Changing an antibody Fv against a DUF1918 domain-containing protein

The target, a DUF1918 domain-containing protein from Actinomycetes: MKAQPGDWLIVERGDVDHHARRGRIEEVRGPDGTPPFVVQWSDSDHTVLVAPGPDAHVLTEAEATKSR

The starting Fv, with its heavy chain (HC) and light chain (LC): VH: EVQLVESGPALVKPTQTLTLTCSFSGFSLSDSNVFISWIRQPPGKALEWLALINAYPANDYITYSSSLKTRLTISKDTSKSQVVLTMTNMDPVDTATYYCARFRMESDGGGNYVDLWGRGTLVTVSS VL: QPVLTQPPSASGTPGQRVTISCSGSSSNIGRDSASWYQQVPGTAPKLLIYGNSNRASGVPDRFSGSKSATSASLAISGLQSEDEADYYCAALDLDDGGEFVFGGGTKLTVL

Co-folded model of the target and the binder:
Amino acid sequence: MKAQPGDWLIVERGDVDHHARRGRIEEVRGPDGTPPFVVQWSDSDHTVLVAPGPDAHVLTEAEATKSR
Amino acid sequence: EVQLVESGPALVKPTQTLTLTCSFSGFSLSDSNVFISWIRQPPGKALEWLALINAYPANDYITYSSSLKTRLTISKDTSKSQVVLTMTNMDPVDTATYYCARFRMESDGGGNYVDLWGRGTLVTVSS
Amino acid sequence: QPVLTQPPSASGTPGQRVTISCSGSSSNIGRDSASWYQQVPGTAPKLLIYGNSNRASGVPDRFSGSKSATSASLAISGLQSEDEADYYCAALDLDDGGEFVFGGGTKLTVL
């Protein structure tokens, strides 16, 4: 999994709200565009350091807009 | 069974270099949210985080305690399921129990935390 | 120099509720979630709470965690004698590349 600042992290969720969790990748702290990422979640005022598991994928801003 | 086992010398002389090995088993190295961390605790004192490295087979992601970073080196050998910590120029104030720990960086509300601790190994620094 | 501040001690009688505070900043608890660890003397720490309020496997529901702004709190209801231990909060501090930071610890005595 690779990303650039400005990409979106999409985490598939198994809870009752049925919406994937979406966060903007503010920084890439791993080498060569790899995790971990500093992520600003859409449902939070905070940024967190995240190493995504197999339930997550990266979209460009354009892709994330289409799949909302 | 998931395990973390610390190994290294029990006694180190001042100025010497400490080398500690963490051997881990029973969990997948393909999980990208799994990291190995070293944490120490001087007798009767608080926990102090030292360093972290990604456990999965990819380019190294490494962080160090800012106050100790000039003395610390962390590395991994994923083929042996081992992480090695080196700490230079040991001093009696570095006497502590050193823990190997599994660290998680979760994206689903779990956040950043230690989910598993080794038993720890006491390292005494004395002349 | 603990980045996270905890009271050095707390106490209660069996059956009561005790809370342990953890005061941080906008760069740690304010950005990351808090986690809590129990250490029985002579043993390694164990995870109690992660993600501010999630209980680790096997932890009784009388342990609960919460976060407000830059502070976290651990509550123990129905206090029992086996709860006598040291308790540490922790969070990732995201300034400068990231460090995991611990509070100074709280010694809980059950009277």

The site spans target strand residues, including R21, E27, W41 and V48 to V50, and loop residues such as R29, P36, H46, T47 and A51. At the start, HC M105 lies across target P36 and L49 to A51, while LC L92 and L94 rest against target L49. Numbering is sequential along each chain, not by an antibody scheme.

Every structure and binding outcome here is computed, not measured. Each trial is compared with the baseline, the best design so far.

Q: Does HC D108G/LC R31K hurt predicted binding?

A: No, it helps. HC D108 in CDR-H3 only grazes target R21, whereas glycine hydrogen-bonds to it through the backbone. Nearby HC E106 gains a salt bridge to target R21, a hydrogen bond to W41 and contact with V48. In CDR-L1, the lysine loses the arginine's hydrogen bond to target T47, and some HC contacts with target A51 and D32 also go. Glycine's flexibility may let CDR-H3 settle better, but neither change is tested alone. Both enter the baseline.

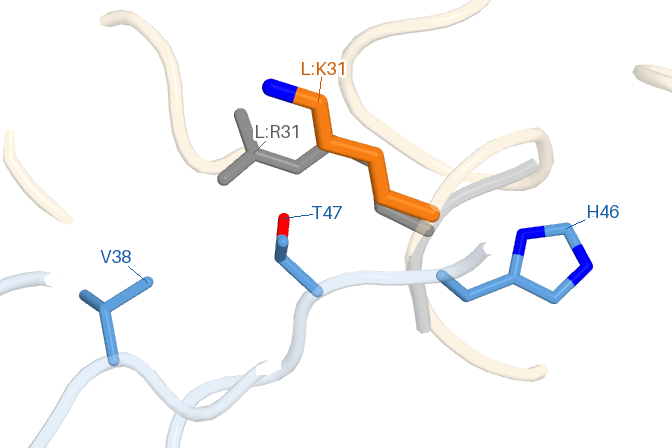
LC R31K beside target V38, H46 and T47, with the old side chain gray, the new one orange and target residues blue. Here and below, any dashes link polar atoms that lie close in one sampled model; the text goes by what most predictions agree on, which may be fewer bonds.

Q: What is the predicted consequence of HC M105L?

A: Decline, and a steep one. The CDR-H3 methionine touches target P36, L49, V50 and A51; leucine keeps the others but loses V50. Both are hydrophobic, so this patch probably needs methionine's longer, unbranched shape. The methionine stays.

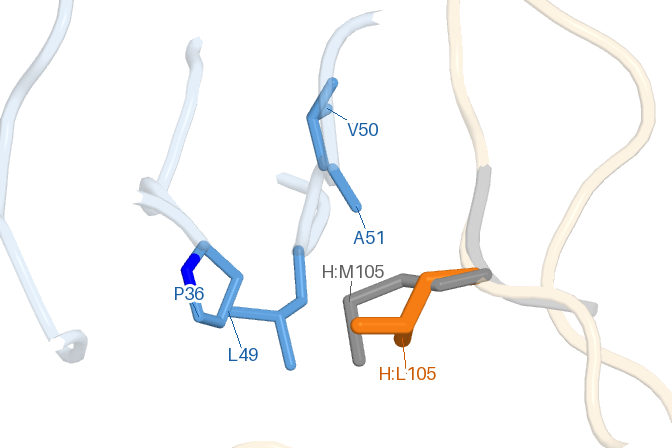
HC M105L with target P36, L49, V50 and A51.

Q: With LC D32A, would the modelled complex be more or less stable?

A: Much less stable. This CDR-L1 aspartate only brushes target T47 and V48, and alanine similarly brushes H46 and T47. Across the interface, however, HC E106 loses target R21, W41 and V48, and new backbone bonds to target A51 and T47 do not compensate. The aspartate may help set how the whole Fv sits, and it is retained.

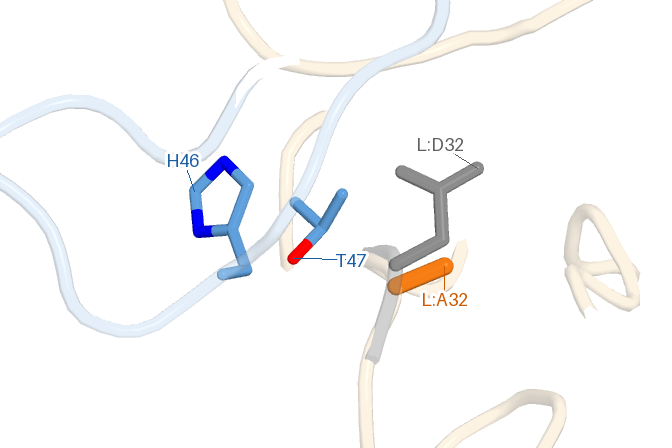
LC D32A near target H46 and T47, with the old binder laid onto the new pose.

Q: Does LC G30E/D95G damage predicted binding?

A: It does; binding is expected to suffer. LC G30 in CDR-L1 makes a backbone hydrogen bond to target H46, which glutamate replaces with simple packing. LC position 95 in CDR-L3 has no lasting target contact either way. The lost bond may be the cost, though the pairing leaves that uncertain. The baseline is unchanged.

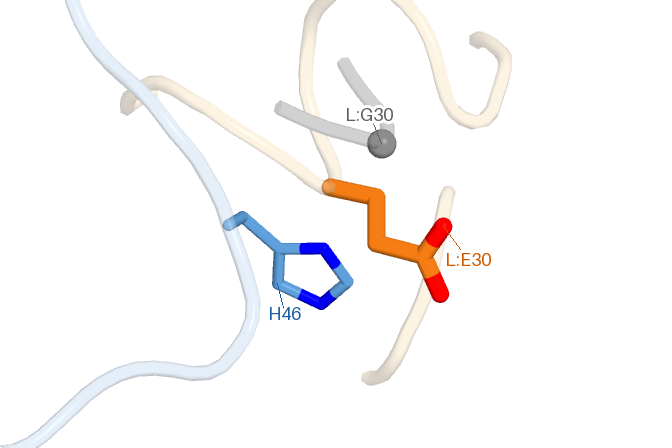
LC G30E beside target H46.

Q: Does HC G109Q/LC L92F raise, lower or preserve predicted binding?

A: It lowers it. Glutamine in CDR-H3 only skims target R21, as glycine does, and also D43. Phenylalanine in CDR-L3 rests against target L49 just as leucine does. Some early HC contacts with target A51 and D32 return, but HC E106 again loses R21, W41 and V48. Either larger side chain could be displacing it, and neither is kept.

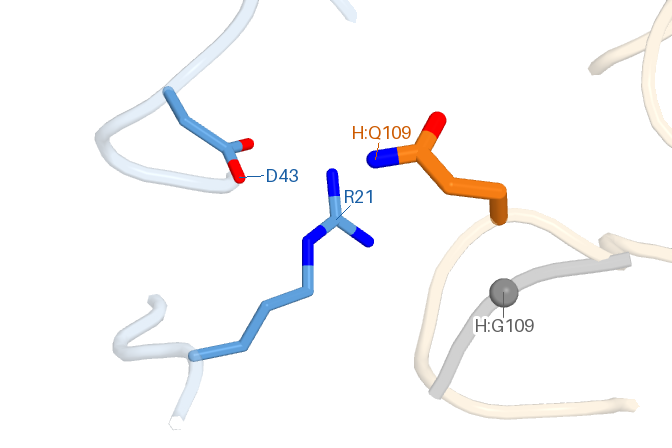
HC G109Q with target R21 and D43.

Q: Does LC L92H/G97T do anything to predicted binding?

A: Yes, it weakens it. In CDR-L3, the more polar histidine gives up most of leucine's contact with target L49, while threonine, like glycine, hardly reaches target R29. HC S107 takes up target R21 and W41 as HC E106 lets go, which seems a poor exchange. The blame cannot be divided, and the pair is dropped.

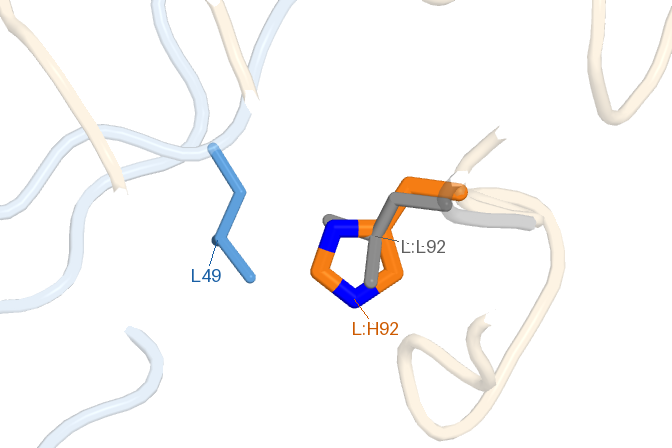
LC L92H beside target L49.

Q: Is LC G98V predicted to hurt binding?

A: No, it helps. The CDR-L3 glycine only grazes target R29, whereas valine adds hydrophobic contact with target L49. LC K31 now forms a salt bridge with target E27 and a backbone hydrogen bond to T47, although it also nears the like-charged R29. HC F35, N59 and Y61 lose some packing. Better cover of target L49 and the new charge pair plausibly outweigh these costs. The valine joins the baseline.

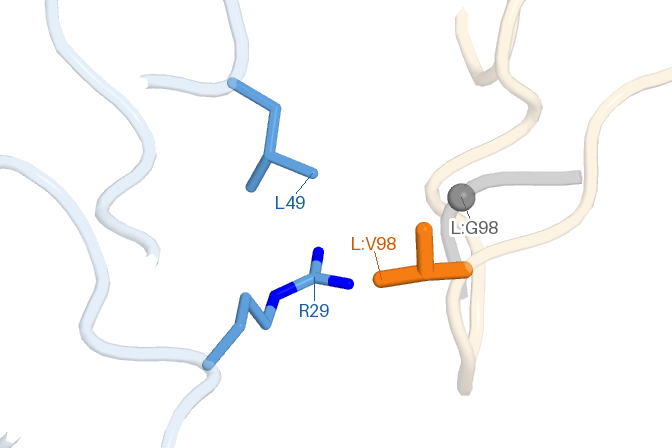
LC G98V with target R29 and L49.

Q: How would you sum up the predicted effect of HC M105W/LC K31H?

A: A severe decline. The variant cannot be placed on the target reliably, so its contacts are unknown. Tryptophan may be too bulky for methionine's place between target P36 and L49 to A51. Histidine, shorter than lysine and mostly uncharged, is a poor partner for target E27. Either could be responsible, and the baseline stands.

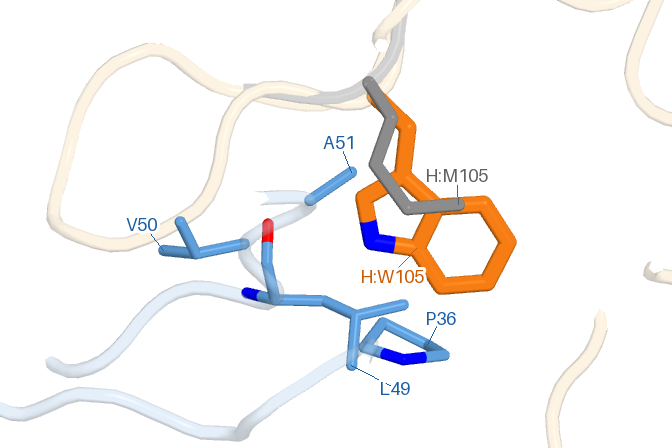
HC M105W with target P36, L49, V50 and A51, the variant laid onto the earlier design's pose.

Q: Would LC L94M/D96V make the modelled complex more or less stable?

A: About equally stable. In CDR-L3, methionine keeps leucine's backbone hydrogen bond to target R29 and its contact with L49, suggesting that either hydrophobic side chain serves. Valine just reaches target R29, where aspartate has no lasting contact, and LC G97 loses its backbone bond to that arginine. Neither change is carried forward.

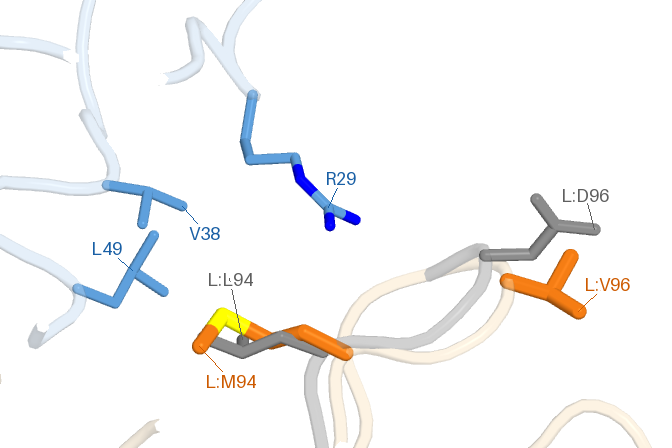
LC L94M/D96V with target R29, V38 and L49.

Q: Is HC L29V/LC D95G expected to damage binding?

A: It isn't; predicted binding improves. HC position 29 in CDR-H1 stays clear of the target. LC G95 makes a backbone hydrogen bond to target R29 that the aspartate lacks, and LC N52 gains a hydrogen bond to target H46. Glycine may let CDR-L3 turn toward the arginine. Yet it makes no such bond in the earlier pairing with LC G30E, so context seems to matter and credit stays with the pair. Both enter the baseline.

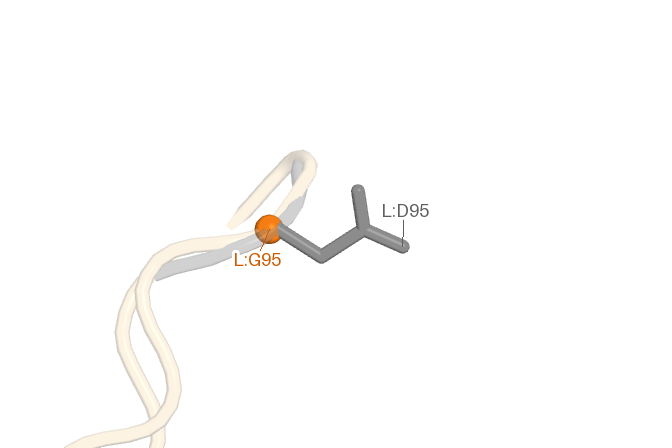
LC D95G, with no target residue close enough to be drawn.

Q: Is HC G108V/N112G predicted to raise, lower or preserve binding?

A: It lowers it sharply. HC G108 has backbone hydrogen bonds to target R13 and R21, which valine exchanges for contact with G14. Removing the HC N112 side chain removes its bond to the backbone of target L49. HC E106 also loses target R21 and W41, and HC M105 loses V50. Together the changes appear to unseat CDR-H3, and they are discarded.

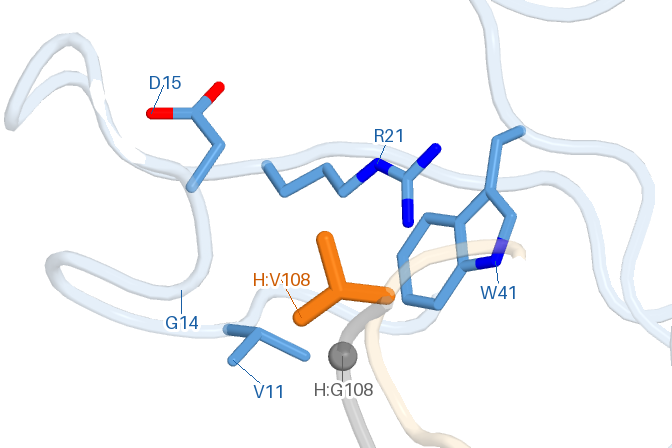
HC G108V among target V11, G14, D15, R21 and W41.

Q: Does LC K31N affect predicted binding at all?

A: Yes, it weakens it greatly. Asparagine can hydrogen-bond to the backbone of target T47, but it is short and neutral, and the salt bridge to E27 disappears. LC D32 loses its contacts, by now established, with target V48 and L49, and HC E106 loses W41. Regained CDR-H2 contacts do not make up for this. Lysine's charge and reach probably both matter, and it stays.

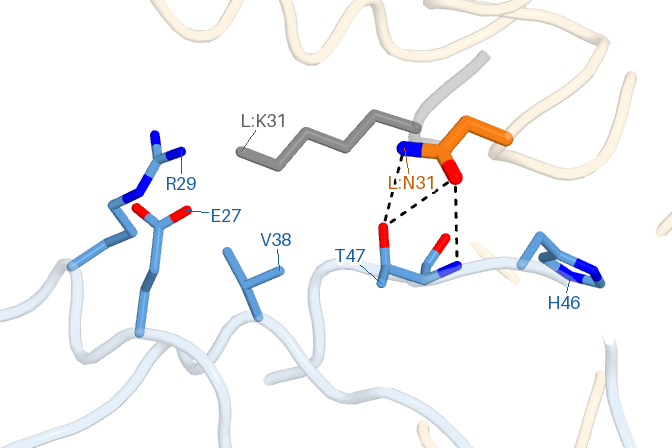
LC K31N with target E27, R29, V38, H46 and T47.

Q: Does HC A55P/LC S33G hurt binding in the prediction?

A: Yes, it hurts. Neither the CDR-H2 nor the CDR-L1 position holds the target before or after, though LC N52 loses its hydrogen bond to target H46. Proline and glycine can alter loop shape, but the contacts explain little here. The pair is set aside.

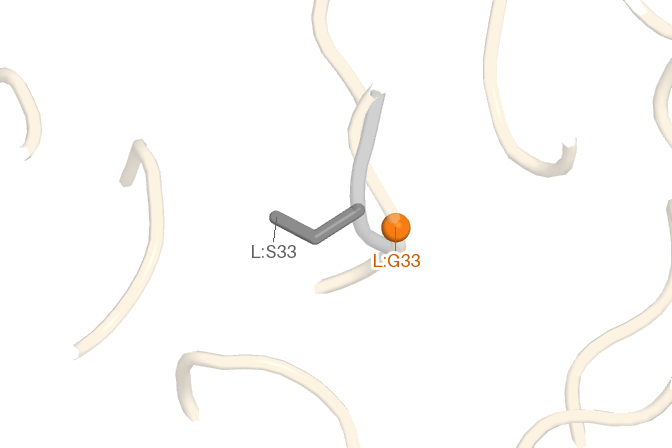
LC S33G, with no target residue near enough to show.

Q: What is the predicted effect of HC N59P/LC G30E?

A: Negligible. HC position 59 in CDR-H2 is off the target with either residue, and the glutamate only brushes target H46. In this baseline, LC G30 no longer has a hydrogen bond to lose, which may be why glutamate is tolerated here but accompanies a decline earlier. The baseline stays.

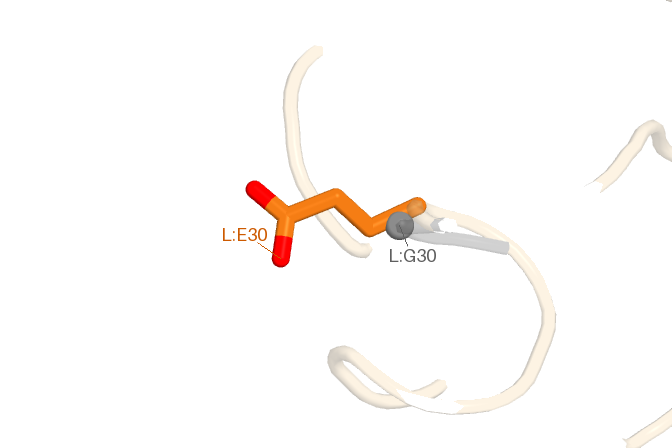
LC G30E, with no target residue within drawing range.

Q: With HC N59P/LC A56P, is the complex predicted to be more or less stable?

A: About equally stable. These CDR-H2 and CDR-L2 positions make no lasting target contact before or after, so the prolines presumably disturb nothing the interface needs. Neither is adopted.

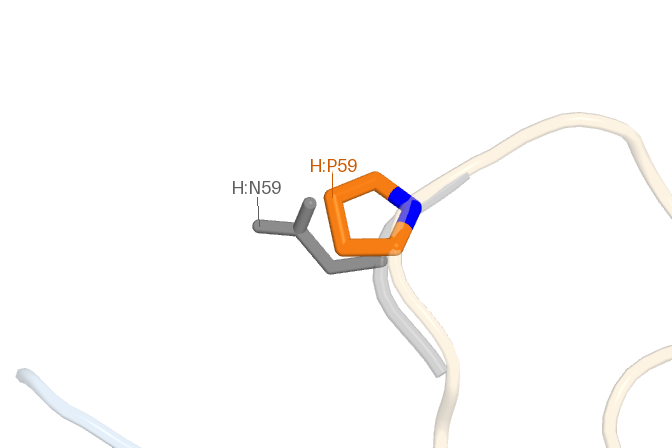
HC N59P, with no target residue close enough to appear.

Q: Does HC P57Q/N59P damage modelled binding?

A: It doesn't; predicted binding holds steady. The changes effectively move a proline along CDR-H2, between positions that stay off the target. This stretch appears tolerant, but the baseline is unchanged.

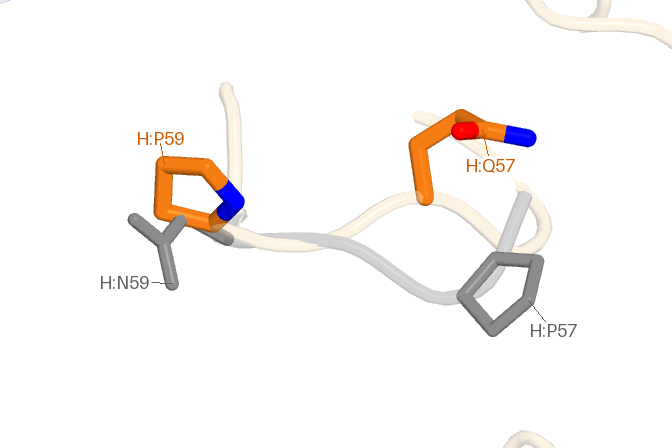
HC P57Q/N59P, with no target residue near enough to be drawn.

Q: Does LC K31L raise, lower or preserve computed binding?

A: It lowers it drastically, and no dependable bound structure emerges. Leucine cannot reproduce lysine's salt bridge to target E27. It would avoid the like charge of target R29, but that relief seems minor beside the loss. The lysine remains.

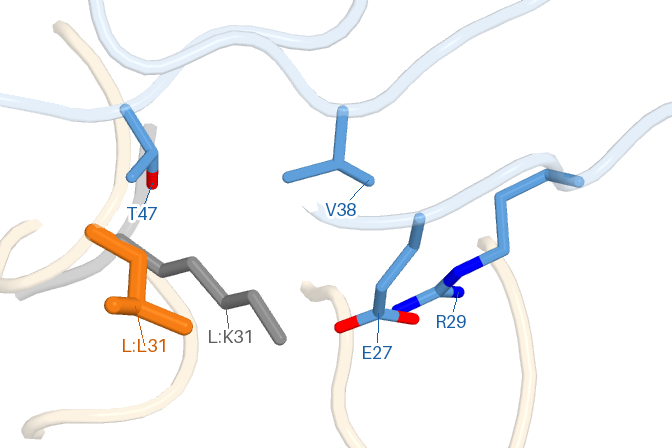
LC K31L with target E27, R29, V38 and T47.

Q: Does LC K31H/L94W do anything to expected binding?

A: Yes, it weakens it greatly. The Fv shifts on the target. Histidine hydrogen-bonds to target T47 but lacks the salt bridge to E27. Tryptophan spreads over target V38, V48 and L49 but loses the backbone bond to R29. HC E106 loses target R21, W41 and V48, despite new contacts from CDR-H1 and CDR-H2. The result fits the other lysine replacements, though tryptophan's bulk may contribute. Neither change is kept.

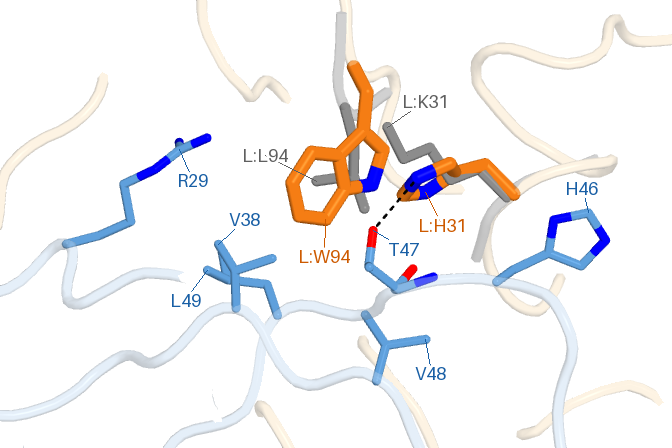
LC K31H/L94W with target R29, V38 and H46 to L49, the old binder laid onto the new pose.

The best design overall carries HC L29V/D108G and LC R31K/D95G/G98V. It is predicted to bind far better than the start, with a confidently modelled interface.

Its sequence: VH: EVQLVESGPALVKPTQTLTLTCSFSGFSVSDSNVFISWIRQPPGKALEWLALINAYPANDYITYSSSLKTRLTISKDTSKSQVVLTMTNMDPVDTATYYCARFRMESGGGGNYVDLWGRGTLVTVSS VL: QPVLTQPPSASGTPGQRVTISCSGSSSNIGKDSASWYQQVPGTAPKLLIYGNSNRASGVPDRFSGSKSATSASLAISGLQSEDEADYYCAALDLGDGVEFVFGGGTKLTVL

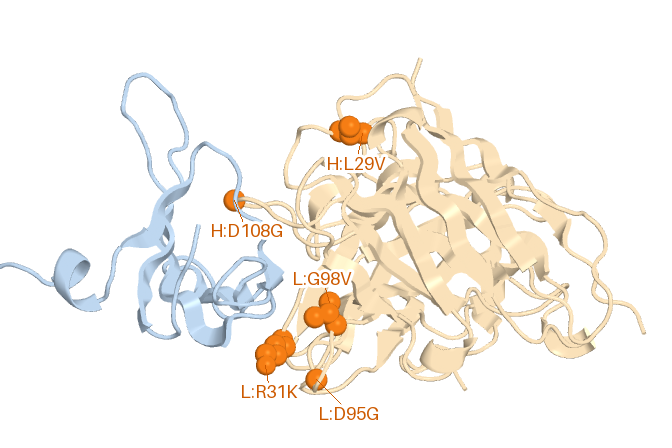
The whole final complex, with the target pale blue, the binder pale orange and side chains that differ from the start as orange spheres.

For this target, the predictions favor hydrophobic cover around L49: methionine at HC 105, reaching from target P36 to V50 and A51, and moderately sized side chains at LC 92, 94 and 98. They also favor charge pairs, HC E106 with target R21 and LC K31 with target E27. Every variant that loosens HC E106 fares worse, as does every replacement of LC K31.

The favored design also keeps LC D32 and HC N112, whose side chains hydrogen-bond to the backbone of target L49. It uses glycines at HC 108 and LC 95, whose backbones meet target R13 and R21, and R29, respectively, though these are only tested in pairs. The predictions argue against leucine at HC 105, alanine at LC 32 and neutral residues at LC 31, and less directly against aromatic replacements around target L49. Changes at HC 57 and 59 and LC 56 appear to offer little either way.